Student: The binder, an antibody Fv, covers a surface of strands and loops on an HTH LytTR-type domain-containing protein from Bacilli.

Target: MKLNIIWNKQKEKDCIDIISHPINQKLVTSWQNQWQQTTTLQAIQPTNQRTLLVALTEIEAIETMGHMSKIRLLSGNDLWLQKKLKELTYLESSGFYRINNSTILNIQQISAFSAGQHARLEVFTKNHQRYIVSRHYAKQIKEHLQ

Starting Fv: VH: QVQLQESGPGLVKPSETLSLTCTVSGFSISKYTLHWVRQAPGKGLEWLGVIFGKSATFYNTPFTSRLTISVDTSKNQFSLKLSSVTAADTAVYYCARLQDDVILHWGQGTLVTVSS VL: EIVLTQSPDFQSVTPKEKVTITCRASQSVGDDLHWYQQKPDQSPKLLIKHASESVSGIPSRFSGSGSGTDFTLTINSLEAEDAATYYCQQDYSSTATFGQGTKLEIK

Predicted complex (target, then binder):
């Protein structure tokens, strides 16, 4: 089995196409299933205390909340996560980066940014939310936006 | 046996803060999501918000700027504070607890009247 | 916000008749819909959980059905003590909501 990778700057940044002979359908489906298993997060619904499996693509931000974290969904719902932000660094592979002491942001949701005071960065999301990236994180975040 | 009981002043003046306490027994307050619900006279039930543990809260949208829910685990109590009240906040206030992901246990309710 | 609309707002019925109360959600809530009974000057009481699941201590004449957006509470043989206001409630979203209520009177 050969794997050929073609880089094309004209493709959407959030899309990967796999083009193969139909005989490989089971193999490609197995890759897709493995990919999807790493793309969800377990969170608690506040009103019924039920654990939900949440797709990372539905999350705008994760914010500190006492001994726990709060997940802000694109839908406008908030969920509870029984982890502190420092336990979530593994989500960087999925586009979730710490931007200050209180917030991890899904950078795929950023629609605009501008320079802030004291080498900080202001970022704006597709849901019209504003976040401040502290000096410590600003260079890394700016590189991901480019 | 699980029990919840609301307490607090029955009369509050407009623009002041409404403050209620729910005293619980028969369970550990920190293990369950705890609710506040109110009912204006002759009206339906209105959900206000929830607390879990010491600080995990979520409030109904109209109340996000005025509502605070807190817990005192040493007293087995949780509390509601609603600032800047008006006559529209006159209601019976209930505290409630989940069991098996549904609200099952309710307090008796306490009437709070907002009047000059 | 998920709006729950009950029907009817009020119903006067004869003992031993079958009573049906409906609840319609503005968007799907799966089976995360619950029914409560409230008698005058009393706290709400859970009758049916998760659309159709029975609750311990509730008479078997109460049953629920439906999923998604359309739900029904049924009282198969009405008793005089069933005179009350009935509410549906959803907790599918992070904001819980109640229906406006259905007041049931006995003739």
């Amino acid at each position: 089995m050969k794997l050929n990778i073609i880089w094309n700057k004209q493709k959407e940044k959030d899309c990967i196409d796999i083009i193969s002979h139909p005989i490989n359908q089971k193999l490609v489906t197995s890759w897709q299933n493995q990919w999807q298993q790493t793309t969800t997060l377990q969170a608690i619904q506040p009103t019924n205390q039920r654990t939900l499996l949440v797709a990372l693509t539905e999350i705008e931000a994760i914010e500190t909340m006492g001994h726990m974290s709060k997940i802000r969904l694109l839908s406008g719902n908030d969920l509870w996560l029984q982890k502190k932000l420092k336990e979530l660094t593994y989500l960087e592979s999925s586009g979730f980066y710490r931007i200050n002491n209180s917030t991890i942001l899904n950078i795929q949701q950023i629609s605009a940014f501008s320079a802030g005071q004291h080498a900080r960065l202001e970022v704006f999301t597709k849901n019209h939310q504003r976040y401040i990236v502290s000096r410590h994180y600003a260079k890394q975040i700016k590189e991901h936006l480019q | 046996q699980v029990q919840l009981q609301e307490s607090g002043p029955g009369l509050v003046k407009p623009s002041e803060t409404l403050s209620l306490t729910c005293t619980v027994s028969g369970f550990s307050i920190s293990k369950y999501t705890l609710h506040w619900v109110r009912q204006a006279p002759g009206k339906g039930l209105e959900w206000l918000g929830v607390i879990f543990g010491k600080s995990a809260t979520f409030y109904n949208t109209p109340f996000t700027s005025r509502l605070t829910i807190s817990v005192d685990t040493s007293k087995n109590q949780f509390s509601l504070k609603l600032s800047s009240v008006t006559a529209a906040d006159t209601a019976v206030y209930y505290c409630a607890r989940l069991q098996d992901d549904v609200i099952l246990h309710w307090g008796q309710g306490t009437l709070v009247t907002v009047s000059s | 916000e998920i709006v729950l609309t009950q029907s009817p707002d009020f119903q006067s019925v004869t003992p031993k008749e079958k009573v049906t109360i409906t609840c319609r959600a503005s968007q799907s809530v799966g089976d995360d819909l619950h029914w409560y009974q409230q008698k005058p000057d009393q706290s709400p009481k859970l009758l049916i959980k998760h659309a159709s699941e029975s609750v311990s201590g509730i008479p078997s004449r109460f049953s629920g059905s439906g999923s998604g957006t359309d739900f029904t509470l049924t009282i198969n043989s009405l008793e005089a003590e069933d005179a009350a206001t009935y509410y549906c409630q959803q907790d599918y979203s992070s904001t819980a909501t109640f229906g406006q209520g259905t007041k049931l009177e006995i003739k």

Tutor: Numbering runs sequentially along each chain. The antibody meets the target's Q45 to R50 stretch, along with M68, N77, D78 and W80. All structures and binding outcomes here are computed predictions, not measurements.

Student: Light-chain D32 forms a salt bridge with target R50, and light-chain S93's backbone hydrogen-bonds to target T47. Is D32->E/S93->T an upgrade or a downgrade?

Tutor: Neither; it is a predicted sideways move. These conservative mutations keep both interactions, and threonine also touches target N77. The starting design remains the template, our best so far.

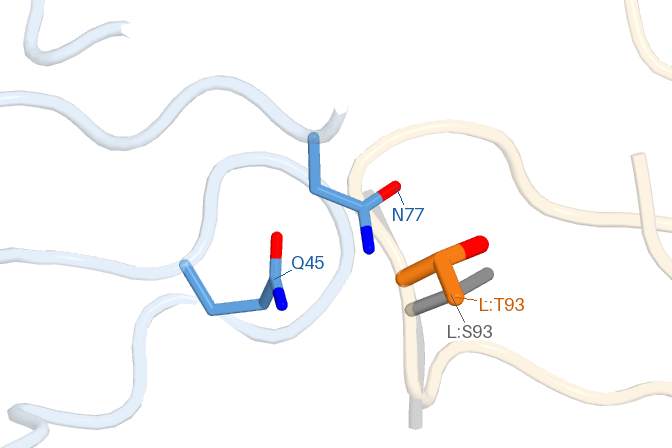
Light-chain S93->T near target Q45 and N77, with the old side chain gray, the new one orange and target residues blue. Here and below, any dashes link polar atoms that lie close in one sampled model; the discussion ignores those that don't recur across predictions.

Student: Heavy-chain T33 hydrogen-bonds to target Q49, and heavy-chain F58 rests against target P46 and D78. Does T33->E/F58->R make the binder stick better?

Tutor: No, predicted binding is far worse. No reliable complex emerges, so contacts cannot explain it, though burying new charges may be costly.

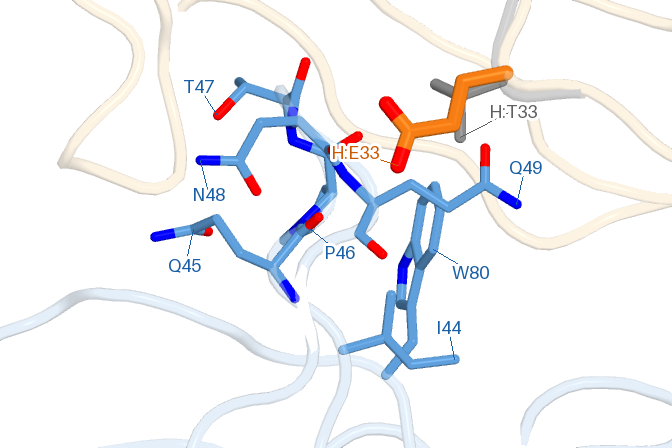
Heavy-chain T33->E, laid onto the template's pose, near target P46, Q49 and W80.

Student: Heavy-chain H35 touches target T47 and hydrogen-bonds to its backbone. With heavy-chain H35->L/F58->I, would binding remain the same?

Tutor: No, it is expected to drop sharply, with no dependable placement. Leucine cannot make that bond, but losing the F58 ring could also matter.

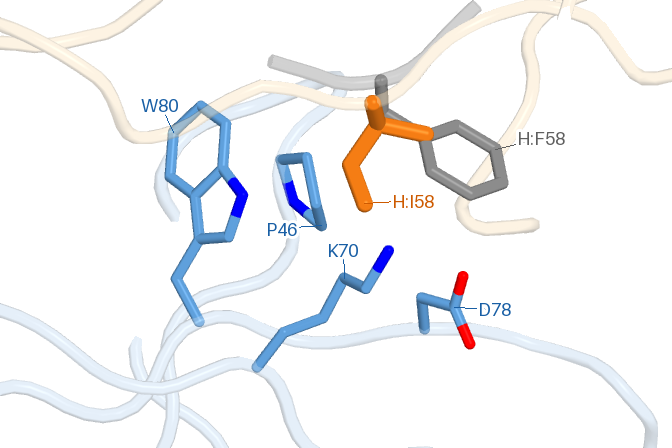
Heavy-chain F58->I near target P46, K70, D78 and W80.

Student: Light-chain S94 hydrogen-bonds to target N77 and, through its backbone, Q45. How does S94->L compare with the template?

Tutor: It falls far short in predicted affinity, and its position is uncertain. Perhaps this spot needs a small, polar side chain.

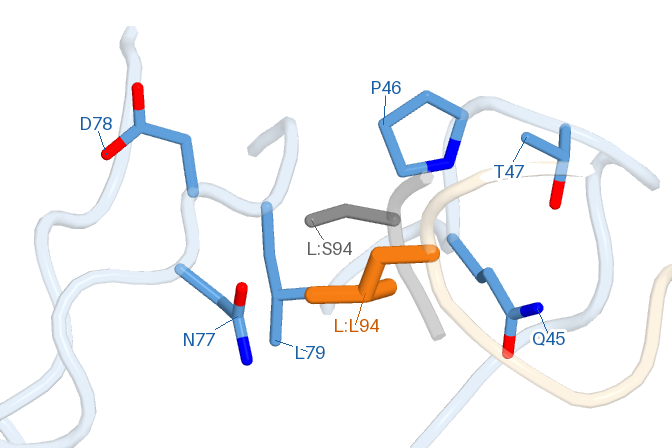
Light-chain S94->L near target Q45, P46 and N77.

Student: Is heavy-chain T33->F, replacing that hydrogen-bond partner of target Q49, a step up or down?

Tutor: A predicted step up, and it becomes the template. The ring lies against target I44, P46, Q49 and W80. Covering this largely nonpolar patch probably outweighs the lost hydrogen bonds.

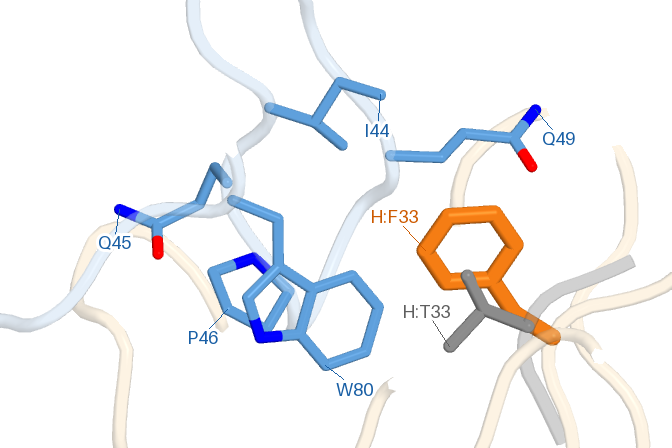
Heavy-chain T33->F near target I44, P46, Q49 and W80.

Student: Heavy-chain T57 grazes target M65 and W80, while light-chain S94 now bonds to target N77 and the D78 backbone. Does heavy-chain T57->L/light-chain S94->Y improve binding?

Tutor: No, modelled binding weakens. Leucine stays peripheral, and tyrosine touches target Q45, L73, N77 and L79 but loses serine's hydrogen bonds. The added packing seems a poor exchange, though neither mutation is isolated.

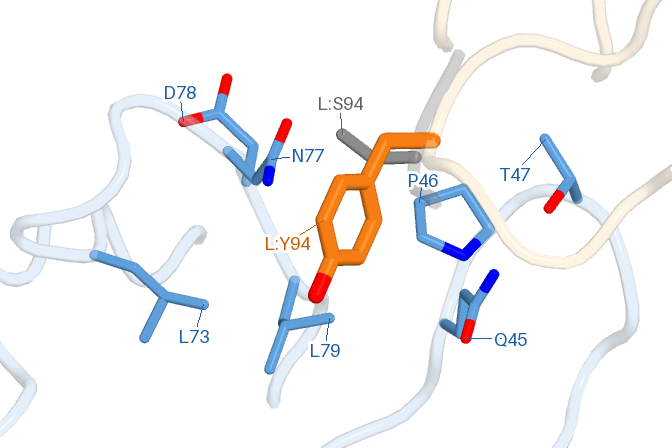
Light-chain S94->Y near target Q45, L73, N77 and L79.

Student: Heavy-chain S55 skims target M65, G66 and H67, and heavy-chain L98 leans on target N48 and Q49. Would S55->D/L98->T leave binding unchanged?

Tutor: No, computed binding falls steeply, without a trustworthy arrangement. Either the added charge or the loss of leucine's packing might be responsible.

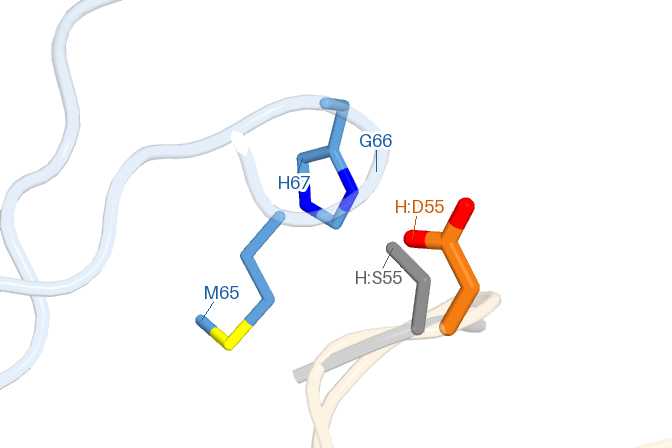
Heavy-chain S55->D near target M65, G66 and H67.

Student: How does heavy-chain L98->N/light-chain D32->E compare, changing that leucine and the salt-bridge partner of target R50?

Tutor: Its predicted affinity is far below the template's, and its contacts are unresolved. Since D32->E is tolerated in an earlier pairing, suspicion falls on replacing the nonpolar leucine.

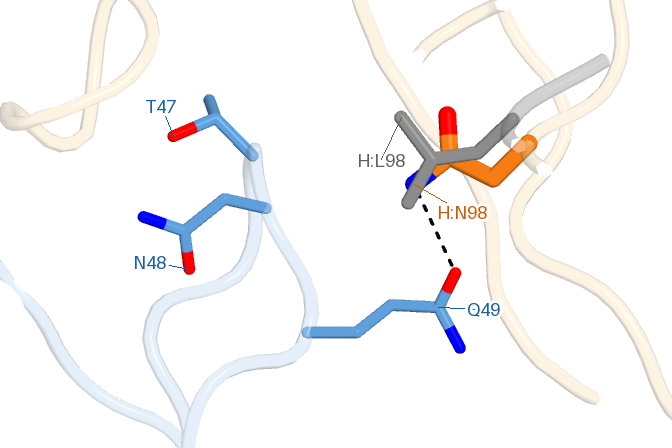
Heavy-chain L98->N near target T47, N48 and Q49.

Student: Light-chain D91 bonds through its backbone to target T47 and N48. Is light-chain D32->Y/D91->N, which also changes the residue facing target R50, an upgrade or a downgrade?

Tutor: A predicted upgrade, and both mutations enter the template. Tyrosine trades the salt bridge for packing against target N48 and R50. Asparagine keeps the backbone bonds and adds a hydrogen bond to target T47's backbone. Either could supply the gain.

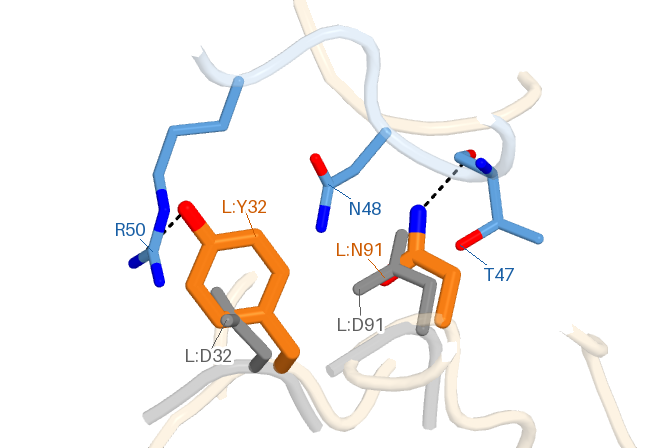
Light-chain D32->Y/D91->N near target T47, N48 and R50.

Student: Light-chain N91 and S93 both hydrogen-bond to target T47. Does N91->T/S93->N tighten binding?

Tutor: No, expected binding is much weaker, with no convincing fit. Branched threonine might distort the loop or miss the bond made by N91's amide, but S93->N may contribute.

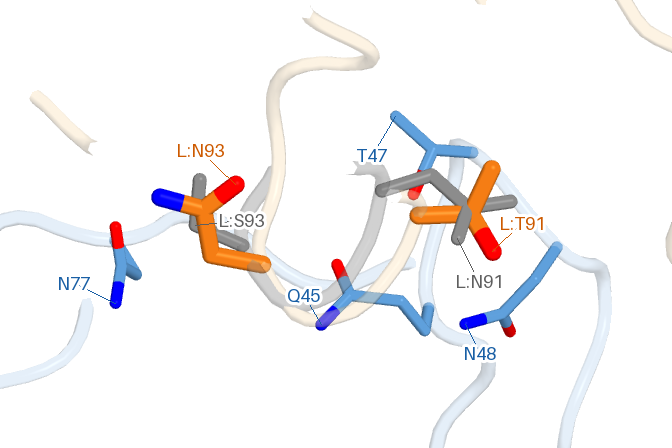
Light-chain N91->T/S93->N near target Q45, T47, N48 and N77.

Student: Heavy-chain F33 covers target I44, P46, Q49 and W80. If F33->Q were the only difference, would binding hold steady?

Tutor: No, it is predicted to decrease greatly. Glutamine hydrogen-bonds to target P46's backbone, which apparently cannot replace the ring's packing.

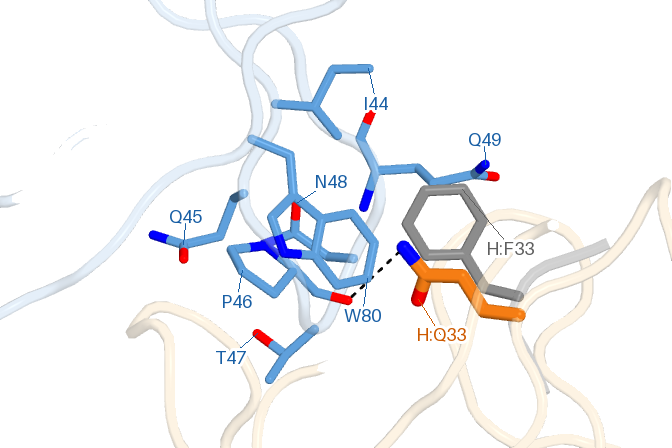
Heavy-chain F33->Q near target I44, P46, Q49 and W80.

Student: How does heavy-chain F33->L/T57->Q fare, replacing that ring and the threonine at the edge of target M65 and W80?

Tutor: It trails the template by far in computed affinity. Glutamine remains marginal, while leucine reaches target N48, Q49 and W80 but misses I44 and P46. This suggests that ring shape matters as well as hydrophobicity.

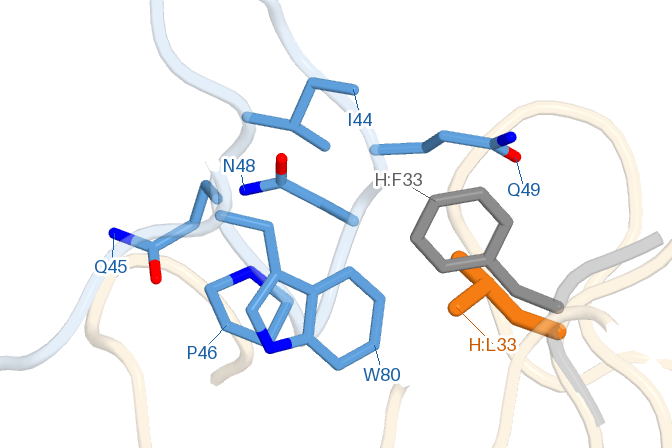
Heavy-chain F33->L near target I44, P46, Q49 and W80.

Student: Heavy-chain F58 now sits against target D78 and W80, and heavy-chain D101 against target N48. Is F58->Q/D101->Y a gain or a loss?

Tutor: A large predicted gain, making this variant the template. Glutamine touches target P46 and hydrogen-bonds to K70 and D78, while tyrosine lies against target Q49 and R50. Heavy-chain T57's backbone also gains bonds to target K70 and W80. An amide plausibly suits the charged pair better than a ring does, but the credit cannot be divided between the mutations.

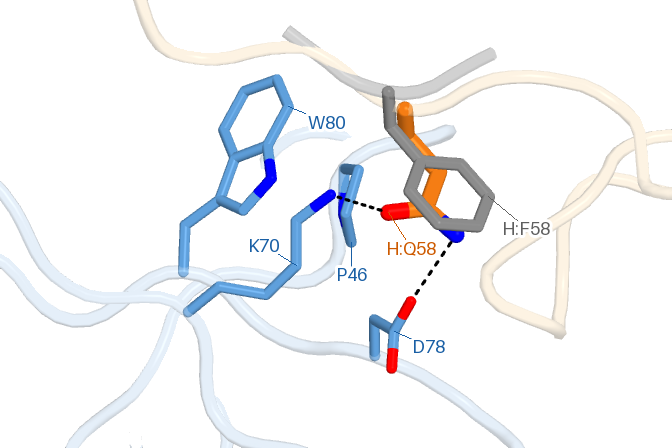
Heavy-chain F58->Q near target P46, K70, D78 and W80.

Student: Light-chain A96 only brushes target T47. Does A96->V make the binder stick better?

Tutor: No, predicted binding stays roughly level, so the template stands. Valine makes fuller contact with T47, perhaps offset by backbone hydrogen bonds lost elsewhere.

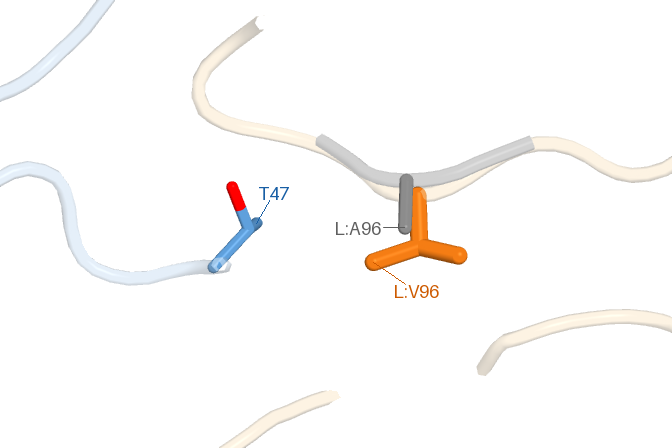
Light-chain A96->V near target T47.

Student: Which design is best overall?

Tutor: The one carrying heavy-chain T33->F/F58->Q/D101->Y and light-chain D32->Y/D91->N. It is predicted to bind far better than the start, with a confidently modelled interface.

Final Fv: VH: QVQLQESGPGLVKPSETLSLTCTVSGFSISKYFLHWVRQAPGKGLEWLGVIFGKSATQYNTPFTSRLTISVDTSKNQFSLKLSSVTAADTAVYYCARLQDYVILHWGQGTLVTVSS VL: EIVLTQSPDFQSVTPKEKVTITCRASQSVGDYLHWYQQKPDQSPKLLIKHASESVSGIPSRFSGSGSGTDFTLTINSLEAEDAATYYCQQNYSSTATFGQGTKLEIK

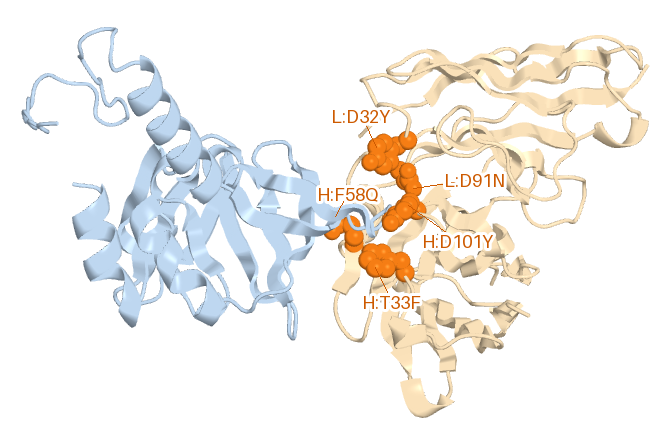
The final complex, with the target pale blue, the binder pale orange and side chains that differ from the start as orange spheres.

Student: What does this target want from a binder?

Tutor: Most clearly, the predictions favor an aromatic ring at heavy-chain 33, over target I44, P46 and W80. On paired evidence, they also favor glutamine at heavy-chain 58 beside target K70 and D78, tyrosines at heavy-chain 101 and light-chain 32 against target R50, and asparagine at light-chain 91.

They favor preserving the backbone bonds from light-chain 91 through 94 to target Q45, T47 and N48, along with the small, polar serine at light-chain 94. They argue against bulk in that serine's place, losing the heavy-chain 33 ring and, less certainly, polar replacements for heavy-chain L98.